# Fitting a nanobody to a FeoA-like domain

A small protein with greasy and charged side chains close together poses an awkward chemical problem. A binder must cover enough nonpolar surface to hold on, while finding new partners for the polar groups it strips of water. The target here was a ferrous iron transporter FeoA-like domain-containing protein from Methanocorpusculum, and the binder was a 126-residue nanobody. All structures and binding effects below came from computation, not experiment.

Target sequence: MQNASVRLCDIPAGRSASVLGFIDGTNFGFRSRLLELGLTRGCRVRVTGCAPLGDPMMISVRGCQLAIRKDDAADICVAAV

Starting nanobody: EVQLVESGGGLVQAGDSLRLSCTASGRTSSIAAMAWFRQAPGKEREFVSVIFLDSGLTDYADSVRGRFSISADSAKNTVYLQMNSLKPEDTAVYYCAVILRGSGYIINRPEGYDHWGQGTQVTVSS

This is the structural model for those sequences.
């Protein structure tokens, strides 16, 4: 399918993206927790900050503030908004 | 297992400052972040601030941003909350909490935290 999509780890702080899905082989526990919070296809996420070296990164999803590792954010396919 | 001890609570007047501290002991090498929550009577425990020990990354609830400042002495596994310009609505029991290292963290909800202190009372009179 189309390769124009980016990964959540590539979205700069202050910007938003829409979730397209998760790639195969993702961390089951973390993925399940995010899905329970509504991080599903079409969900808007905003990158709210990151450490100086970019890890971890901070995101906002449906009122929840999350900190995730860049490696985990790389498993989330998004469309830039 | 991690144990957390808060200190620094008390009775102050509106406009005053207060500094809370929380020291972690036990298996502290696994701690990723330390945070403060607060609970006013009849209300849910709410997020105040968090600091990630390795990176220094911080975040604040909107209601305290600009007035409260979180800092840490990671060598002592101690987190501090400097509370300036206190208001009566800041009256609450303040809880220290920690998140252990993992793949991802939920920061602004109590469900994201692995260990909790017993709390210290802060009362702000007008």
């Amino acid at each position: 399918m189309q390769n124009a999509s980016v990964r959540l780890c590539d979205i700069p702080a202050g910007r938003s993206a829409s979730v397209l899905g998760f790639i195969d082989g993702t961390n089951f526990g973390f993925r399940s927790r995010l899905l329970e919070l509504g991080l599903t296809r079409g969900c808007r996420v905003r990158v709210t900050g990151c450490a100086p070296l970019g890890d971890p990164m901070m995101i906002s999803v449906r009122g929840c503030q999350l900190a995730i590792r860049k490696d985990d954010a790389a498993d989330i396919c998004v469309a830039a908004v | 297992e991690v144990q957390l001890v808060e200190s620094g609570g008390g009775l102050v007047q509106a406009g005053d400052s207060l500094r809370l501290s929380c020291t972690a002991s036990g298996r502290t090498s696994s701690i990723a972040a330390m945070a403060w929550f607060r609970q006013a009577p009849g209300k849910e425990r709410e997020f105040v601030s968090v600091i990630f020990l390795d990176s220094g990354l911080t975040d604040y609830a909107d209601s305290v941003r600009g007035r409260f400042s979180i800092s840490a002495d990671s060598a002592k596994n101690t987190v501090y909350l400097q509370m300036n310009s206190l208001k009566p609505e800041d009256t609450a029991v303040y809880y220290c909490a920690v998140i252990l290292r993992g793949s991802g963290y939920i920061i602004n909800r109590p469900e994201g935290y692995d260990h909790w202190g017993q709390g210290t009372q802060v009362t702000v009179s007008s």

Residues are numbered sequentially along each chain, not by an antibody scheme. Every change was made in the binder and compared with the baseline, the best design up to that point. The starting design had no reliably predicted position on the target.

## The CDR3 loop

Trial 1 made the change N108G in CDR3, and predicted affinity was lower. Glycine removed a polar amide and allowed the backbone more freedom, but neither version settled on the target, so no particular contact could be blamed.

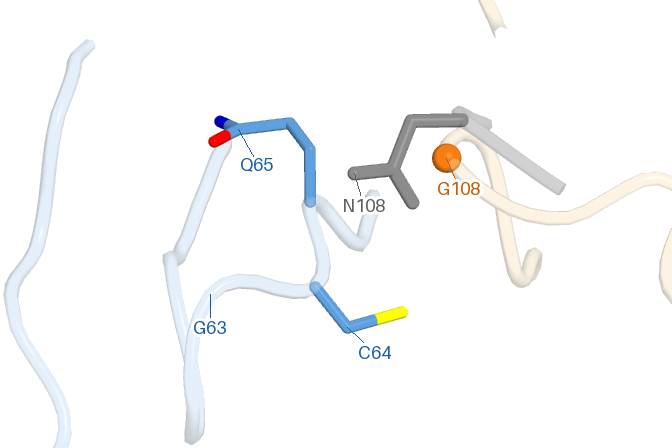
N108G beside target residues G63, C64 and Q65, with the old side chain in gray, the new one in orange and the target in blue. Throughout, dashed lines are the polar contacts of just the one model drawn; only those that persist from model to model count as bonds in the text.

Trial 2, Y105F, was inferior by the score. It kept the aromatic ring and deleted only the hydroxyl, and the binder's placement stayed uncertain.

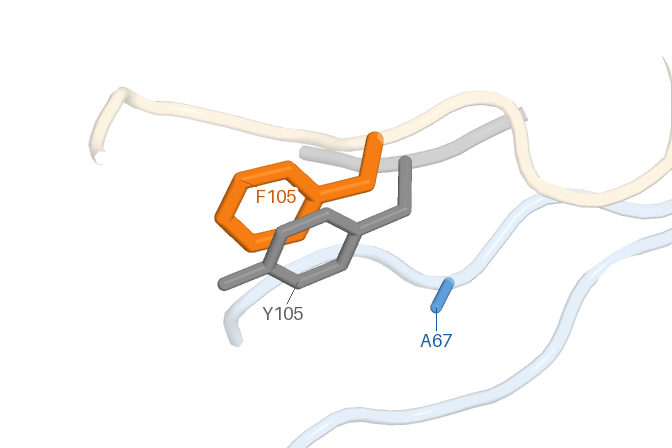
Y105F with target residue A67.

In trial 3, S103W was predicted to bind more weakly. Tryptophan offered far more surface to bury than serine, but no dependable complex emerged in which to bury it.

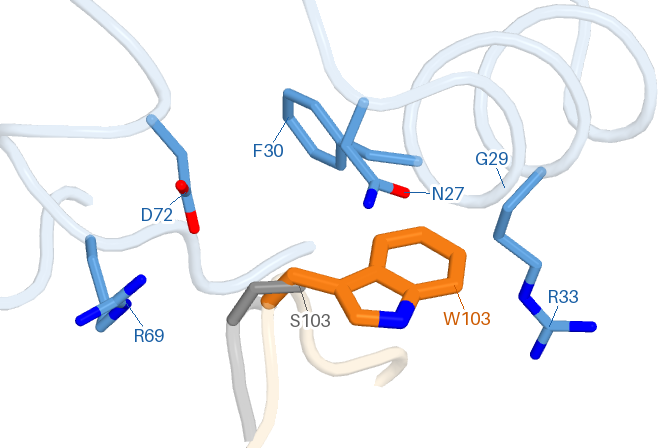
S103W near target residues F30, R33, R69 and D72.

Trial 4 combined G104F, Y105F, R109G and P110E, and predicted affinity fell. The loop became more hydrophobic in the middle and more negative farther along, still without a defined interface.

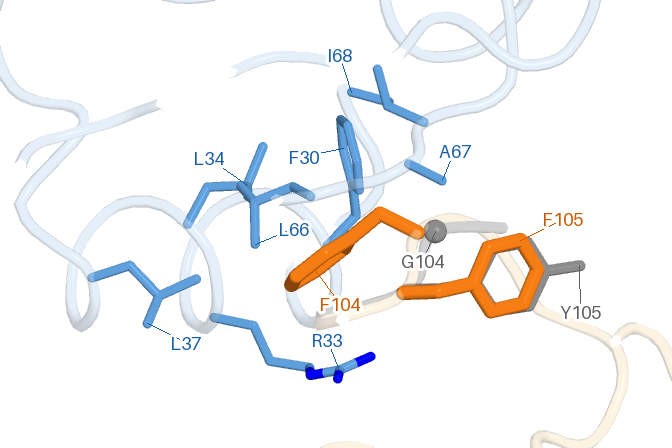
G104F and Y105F with target residues F30, R33, L34, L37 and L66 to I68.

## CDR2 alongside CDR3

Trial 5 brought F52W, L57V and D59N in CDR2 together with I107A in CDR3, and the variant was inferior by the score. It enlarged one ring, shortened two aliphatic side chains and removed a charge. There were no trustworthy contacts to say which mattered.

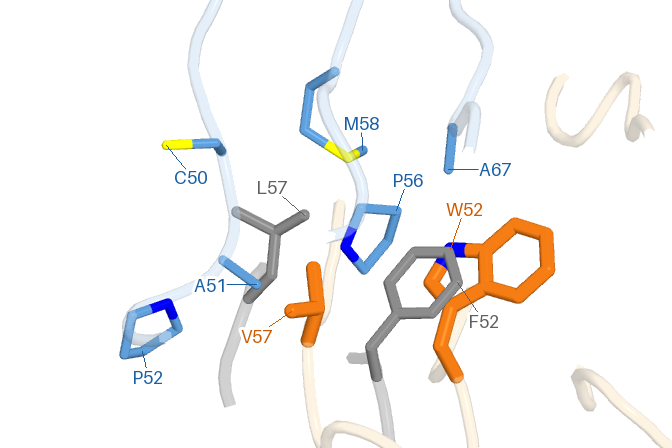
L57V and F52W near target residues C50, A51, P52, P56, M58 and A67.

With L57S, G102L, Y105G and N108R, the design in trial 6 was predicted to bind more weakly. Shifting hydrophobic bulk between positions and adding a positive charge left the docking unresolved.

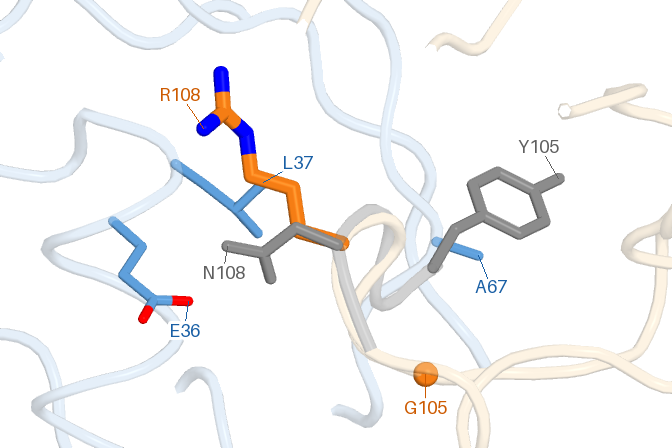
N108R and Y105G with target residues E36, L37 and A67, the old binder laid onto the new pose.

Trial 7 introduced S103A, Y105W, N108K and R109M, and predicted affinity was lower. These enlarged a ring and moved a positive charge one place along CDR3, but the model again could not place the binder with any certainty.

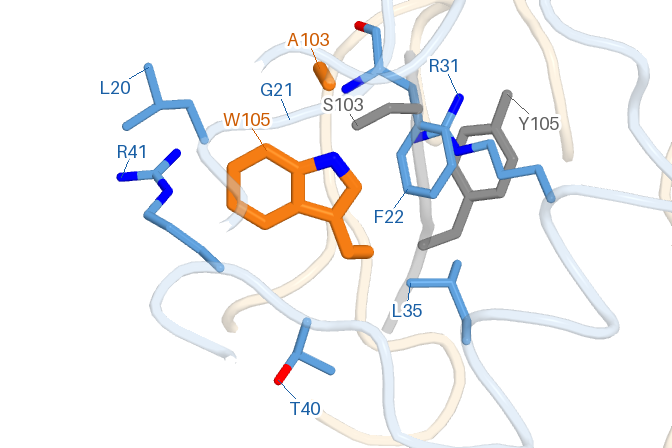
Y105W and S103A with target residues including F22, R31, L35 and R41, the old binder laid onto the new pose.

Trial 8, S55G with Y105P, was inferior by the score. Glycine tends to loosen a loop and proline to stiffen it, but without a credible complex neither effect could be traced. The starting sequence remained the baseline.

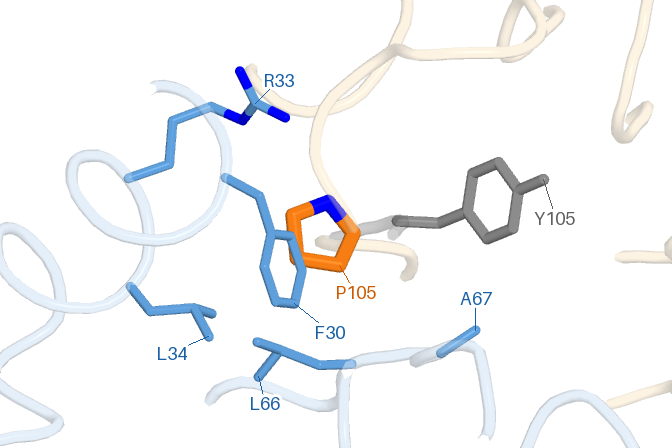
Y105P with target residues F30, R33, L34, L66 and A67.

## The middle of CDR3 and its neighbors

Trial 9 changed G104V, and the binder was predicted to bind far more tightly. Where the glycine version had found no settled position, V104 nestled against the target's helical F30, R33 and L34 and against I68 on a strand. Valine probably filled a hydrophobic hollow between these elements, and its branched side chain may also have steadied the loop.

Phenylalanine at this position had produced no defined complex in trial 4. That hinted at a size limit, although three other changes had accompanied it. G104V entered the baseline.

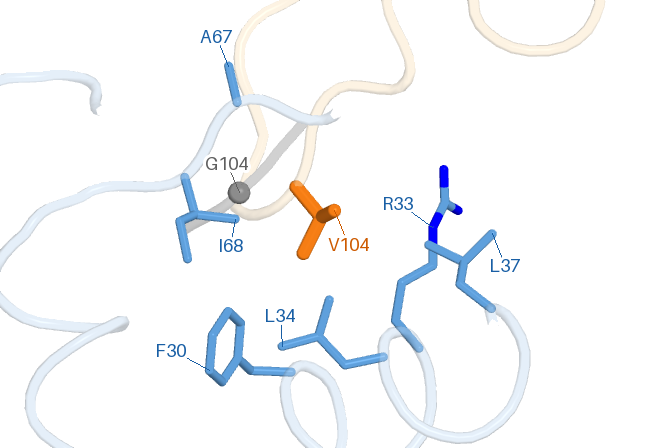
G104V among target residues F30, R33, L34, L37, A67 and I68.

Trial 10 combined S55E, S103P, Y105W and I107M, and predicted affinity was higher. The binder's S55 had only grazed a target loop, whereas E55 lay against the target's P56 and R69 and formed a salt bridge with the arginine. P103 exchanged several glancing contacts for a firmer one with the target's F30.

W105 kept the tyrosine's backbone hydrogen bond to the target's A67 and extended its contact from A67 to I68 and R69. M107, like isoleucine, rested on the target's M58 and Q65 to A67, with a backbone hydrogen bond to Q65. Elsewhere, the binder's R109 gained a hydrogen bond to the backbone of target G63, while its F52 and L57 lost contact with target P56.

The salt bridge and broader ring were plausible contributors, but neither was isolated. Y105W had also appeared in trial 7, before the binder had a defined position, which suggested that context mattered. All four changes were carried forward.

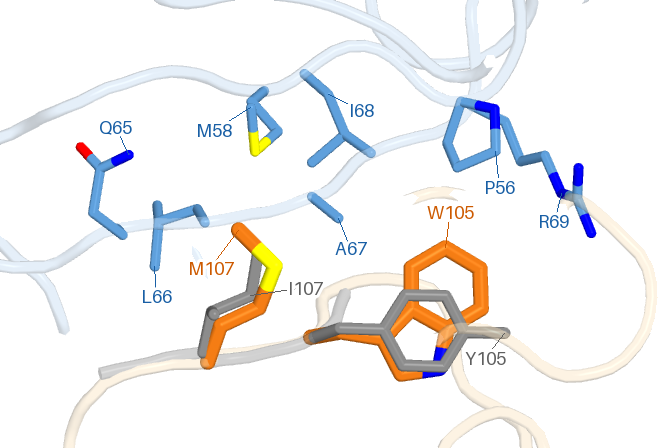
I107M and Y105W along target residues P56, M58 and Q65 to R69.

In trial 11, L100V with I106L was superior by the score. Neither residue at binder position 100 made lasting contact with the target. At 106, isoleucine had touched the target's L37 and L66, while leucine touched C64 and L66. Moving the branch point may have suited the strand better, though an indirect effect of V100 could not be excluded. Both joined the baseline.

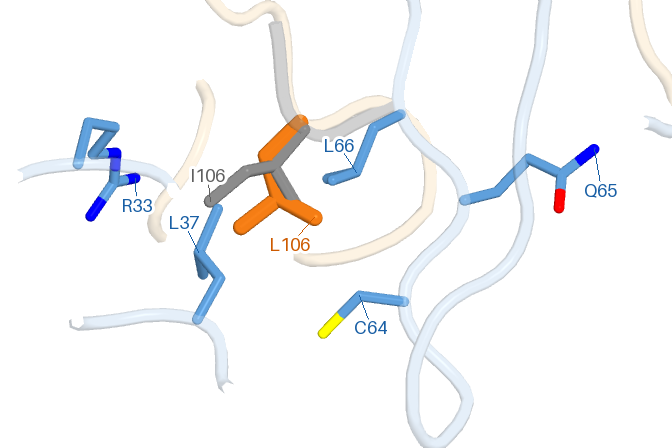
I106L with target residues R33, L37 and C64 to L66.

## Across the target's strands and loops

Trial 12 paired L57I with L106Y, and predicted affinity was far lower. The binder's L57 had covered the target's C50, A51 and M58, and L106 had covered C64 and L66. After the changes, no reliable complex remained. Tyrosine may have been too large for its space, or isoleucine the wrong shape, and the trial could not separate them. The baseline stood.

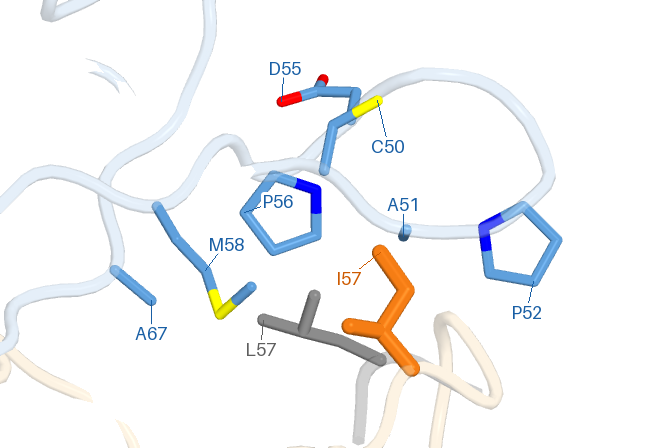
L57I with target residues including C50, A51, P56 and M58, the variant laid onto the earlier design's pose.

Trial 13, E55D with G56A, was predicted to bind more weakly. The binder's D55 preserved the salt bridge to target R69 and the contact with target P56, but no longer lay along the arginine as glutamate had. A56 made fuller contact with the target's P52 than glycine did. Glutamate's extra methylene may have been useful, or the loop may have needed glycine's flexibility. Neither change was kept.

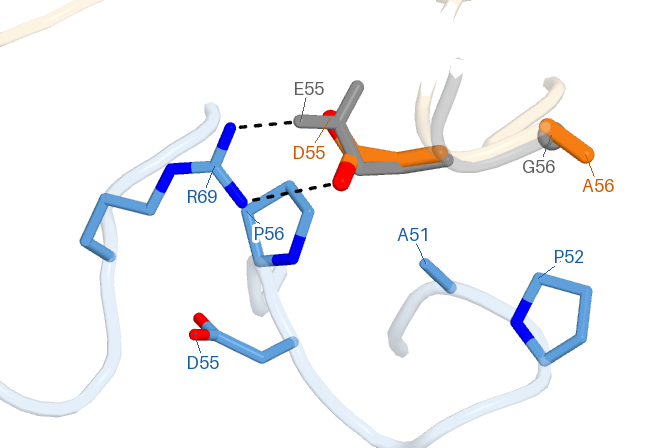
E55D and G56A beside target residues A51, P52, D55, P56 and R69.

Trial 14 restored four starting residues through E55S, W105Y, L106I and M107I, and it was far inferior by the score. S55 lost the salt bridge and merely brushed the target's D55 and P56. Y105 held on to target A67 but gave up I68 and R69. I106 returned from target C64 to L37, and I107 had the same partners as methionine.

The binder's L57 regained target P56, while V104 lost target L66. Both backbone hydrogen bonds from 105 and 107 survived, so the drop probably reflected side-chain contacts, including the two lost at R69. The baseline was retained.

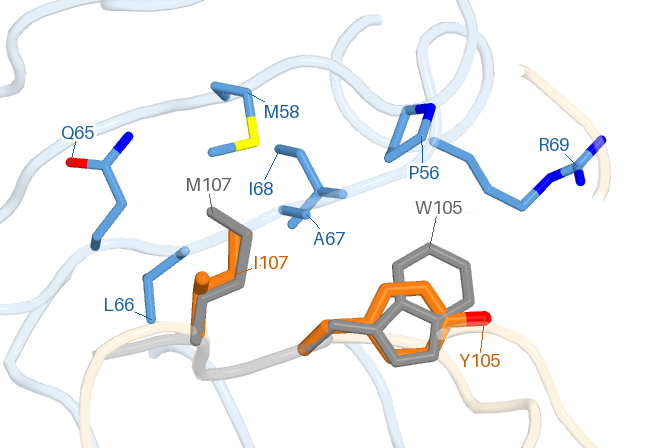
M107I and W105Y along target residues P56, M58 and Q65 to R69.

With E55W, L57I, L106I and N108Y, trial 15 was predicted to bind far more weakly. The defined interface disappeared. Tryptophan could not supply the charge that E55 had offered target R69, and tyrosine displaced an asparagine that had hydrogen-bonded to the backbone of target G63 and Q65. L57I had now appeared in two variants that lost their placement, but never alone. This set was also dropped.

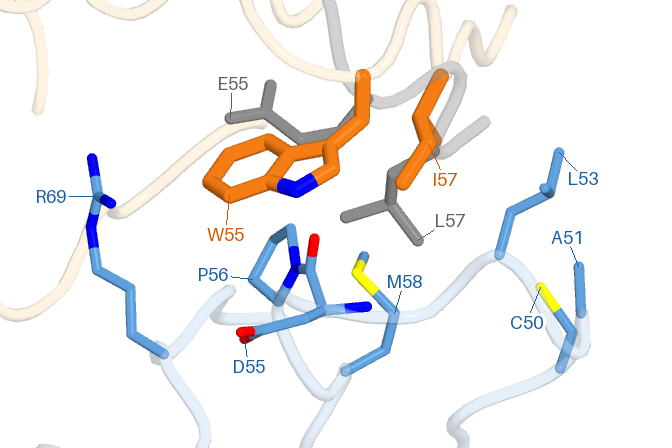
E55W and L57I near target residues C50, A51, L53, D55, P56, M58 and R69.

## The polar edges of the site

Trial 16 made the single change N108T, and predicted affinity fell sharply. Asparagine had bonded to the backbone of the target's G63 and Q65 and lain against C64 and Q65. Threonine kept only the interactions with Q65. The binder's V104 picked up target L37 and R109 picked up target C64, while W105 lost target I68. A shorter side chain with one hydroxyl apparently could not span the two sites that the amide reached, and N108 stayed.

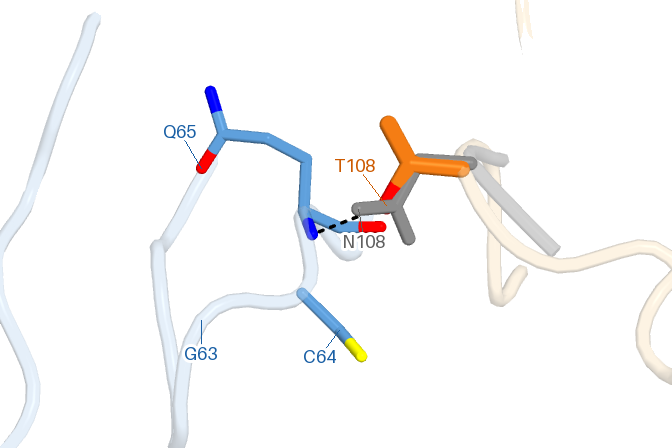
N108T beside target residues G63, C64 and Q65.

In trial 17, E55R with G56D was far inferior by the score. R55 still touched the target's P56, but put a positive charge next to target R69 in place of the salt bridge. The binder's D56, like glycine, only skimmed target P52, and L57 lost target C50. Repulsion was the likeliest explanation, though the new aspartate may have contributed. The baseline was unchanged.

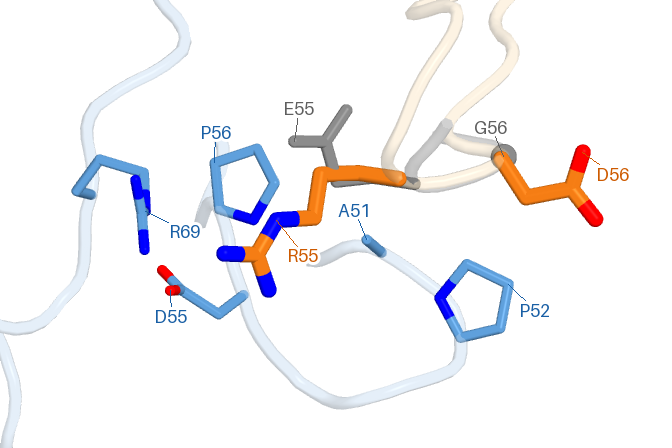
E55R and G56D with target residues A51, P52, D55, P56 and R69.

Trial 18, N108F, was predicted to bind far more weakly. The model no longer placed the binder reliably. A phenyl ring cannot replace asparagine's hydrogen bonds to the target backbone, and its bulk may have crowded the site. Together with threonine's result, this suggested that both polarity and reach mattered here. The change was discarded.

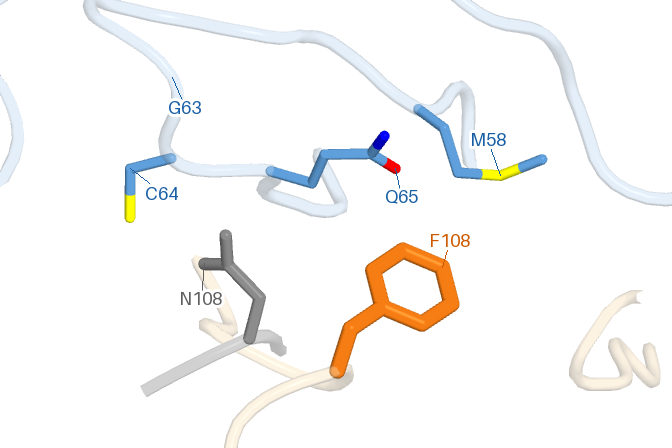
N108F with target residues M58, G63, C64 and Q65.

## What this target asks of a binder

The best design overall came from trial 11 and carried S55E, L100V, S103P, G104V, Y105W, I106L and I107M. It had a confidently modelled interface and was predicted to bind far more tightly than the start.

Final nanobody: EVQLVESGGGLVQAGDSLRLSCTASGRTSSIAAMAWFRQAPGKEREFVSVIFLDEGLTDYADSVRGRFSISADSAKNTVYLQMNSLKPEDTAVYYCAVIVRGPVWLMNRPEGYDHWGQGTQVTVSS

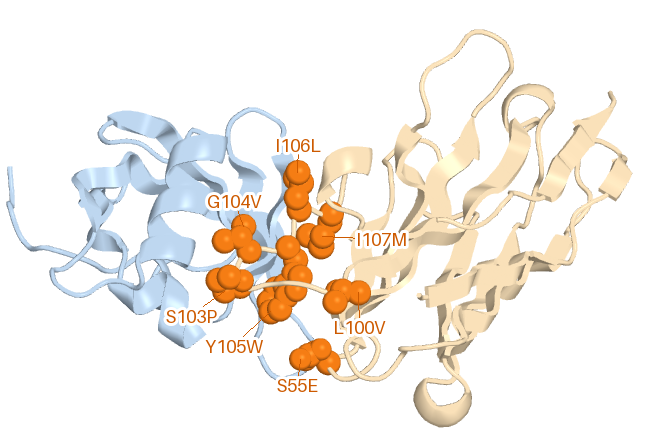
The whole final complex, with the target in pale blue, the binder in pale orange and side chains differing from the start as orange spheres.

The predictions favored a CDR3 that ran along the target's strand, with backbone hydrogen bonds from binder positions 105 and 107 to A67 and Q65. The clearest gain was a compact hydrophobic side chain, valine, at 104, facing the target's F30, R33, L34, L66 and I68. Around it, with support only from combined changes, they favored proline at 103, a broad aromatic ring at 105, leucine at 106 and methionine at 107.

At the edges, they favored asparagine at binder position 108 to pair with the target's G63 and Q65 backbone, and glutamate at 55 to meet target R69. Leucine at 57 supplied hydrophobic cover for the target's C50, A51 and M58.

The predictions argued most directly against glycine at 104 and against threonine or phenylalanine at 108. Less cleanly, they warned against removing or reversing the negative charge at 55, putting a bulky ring at 106 or using isoleucine at 57.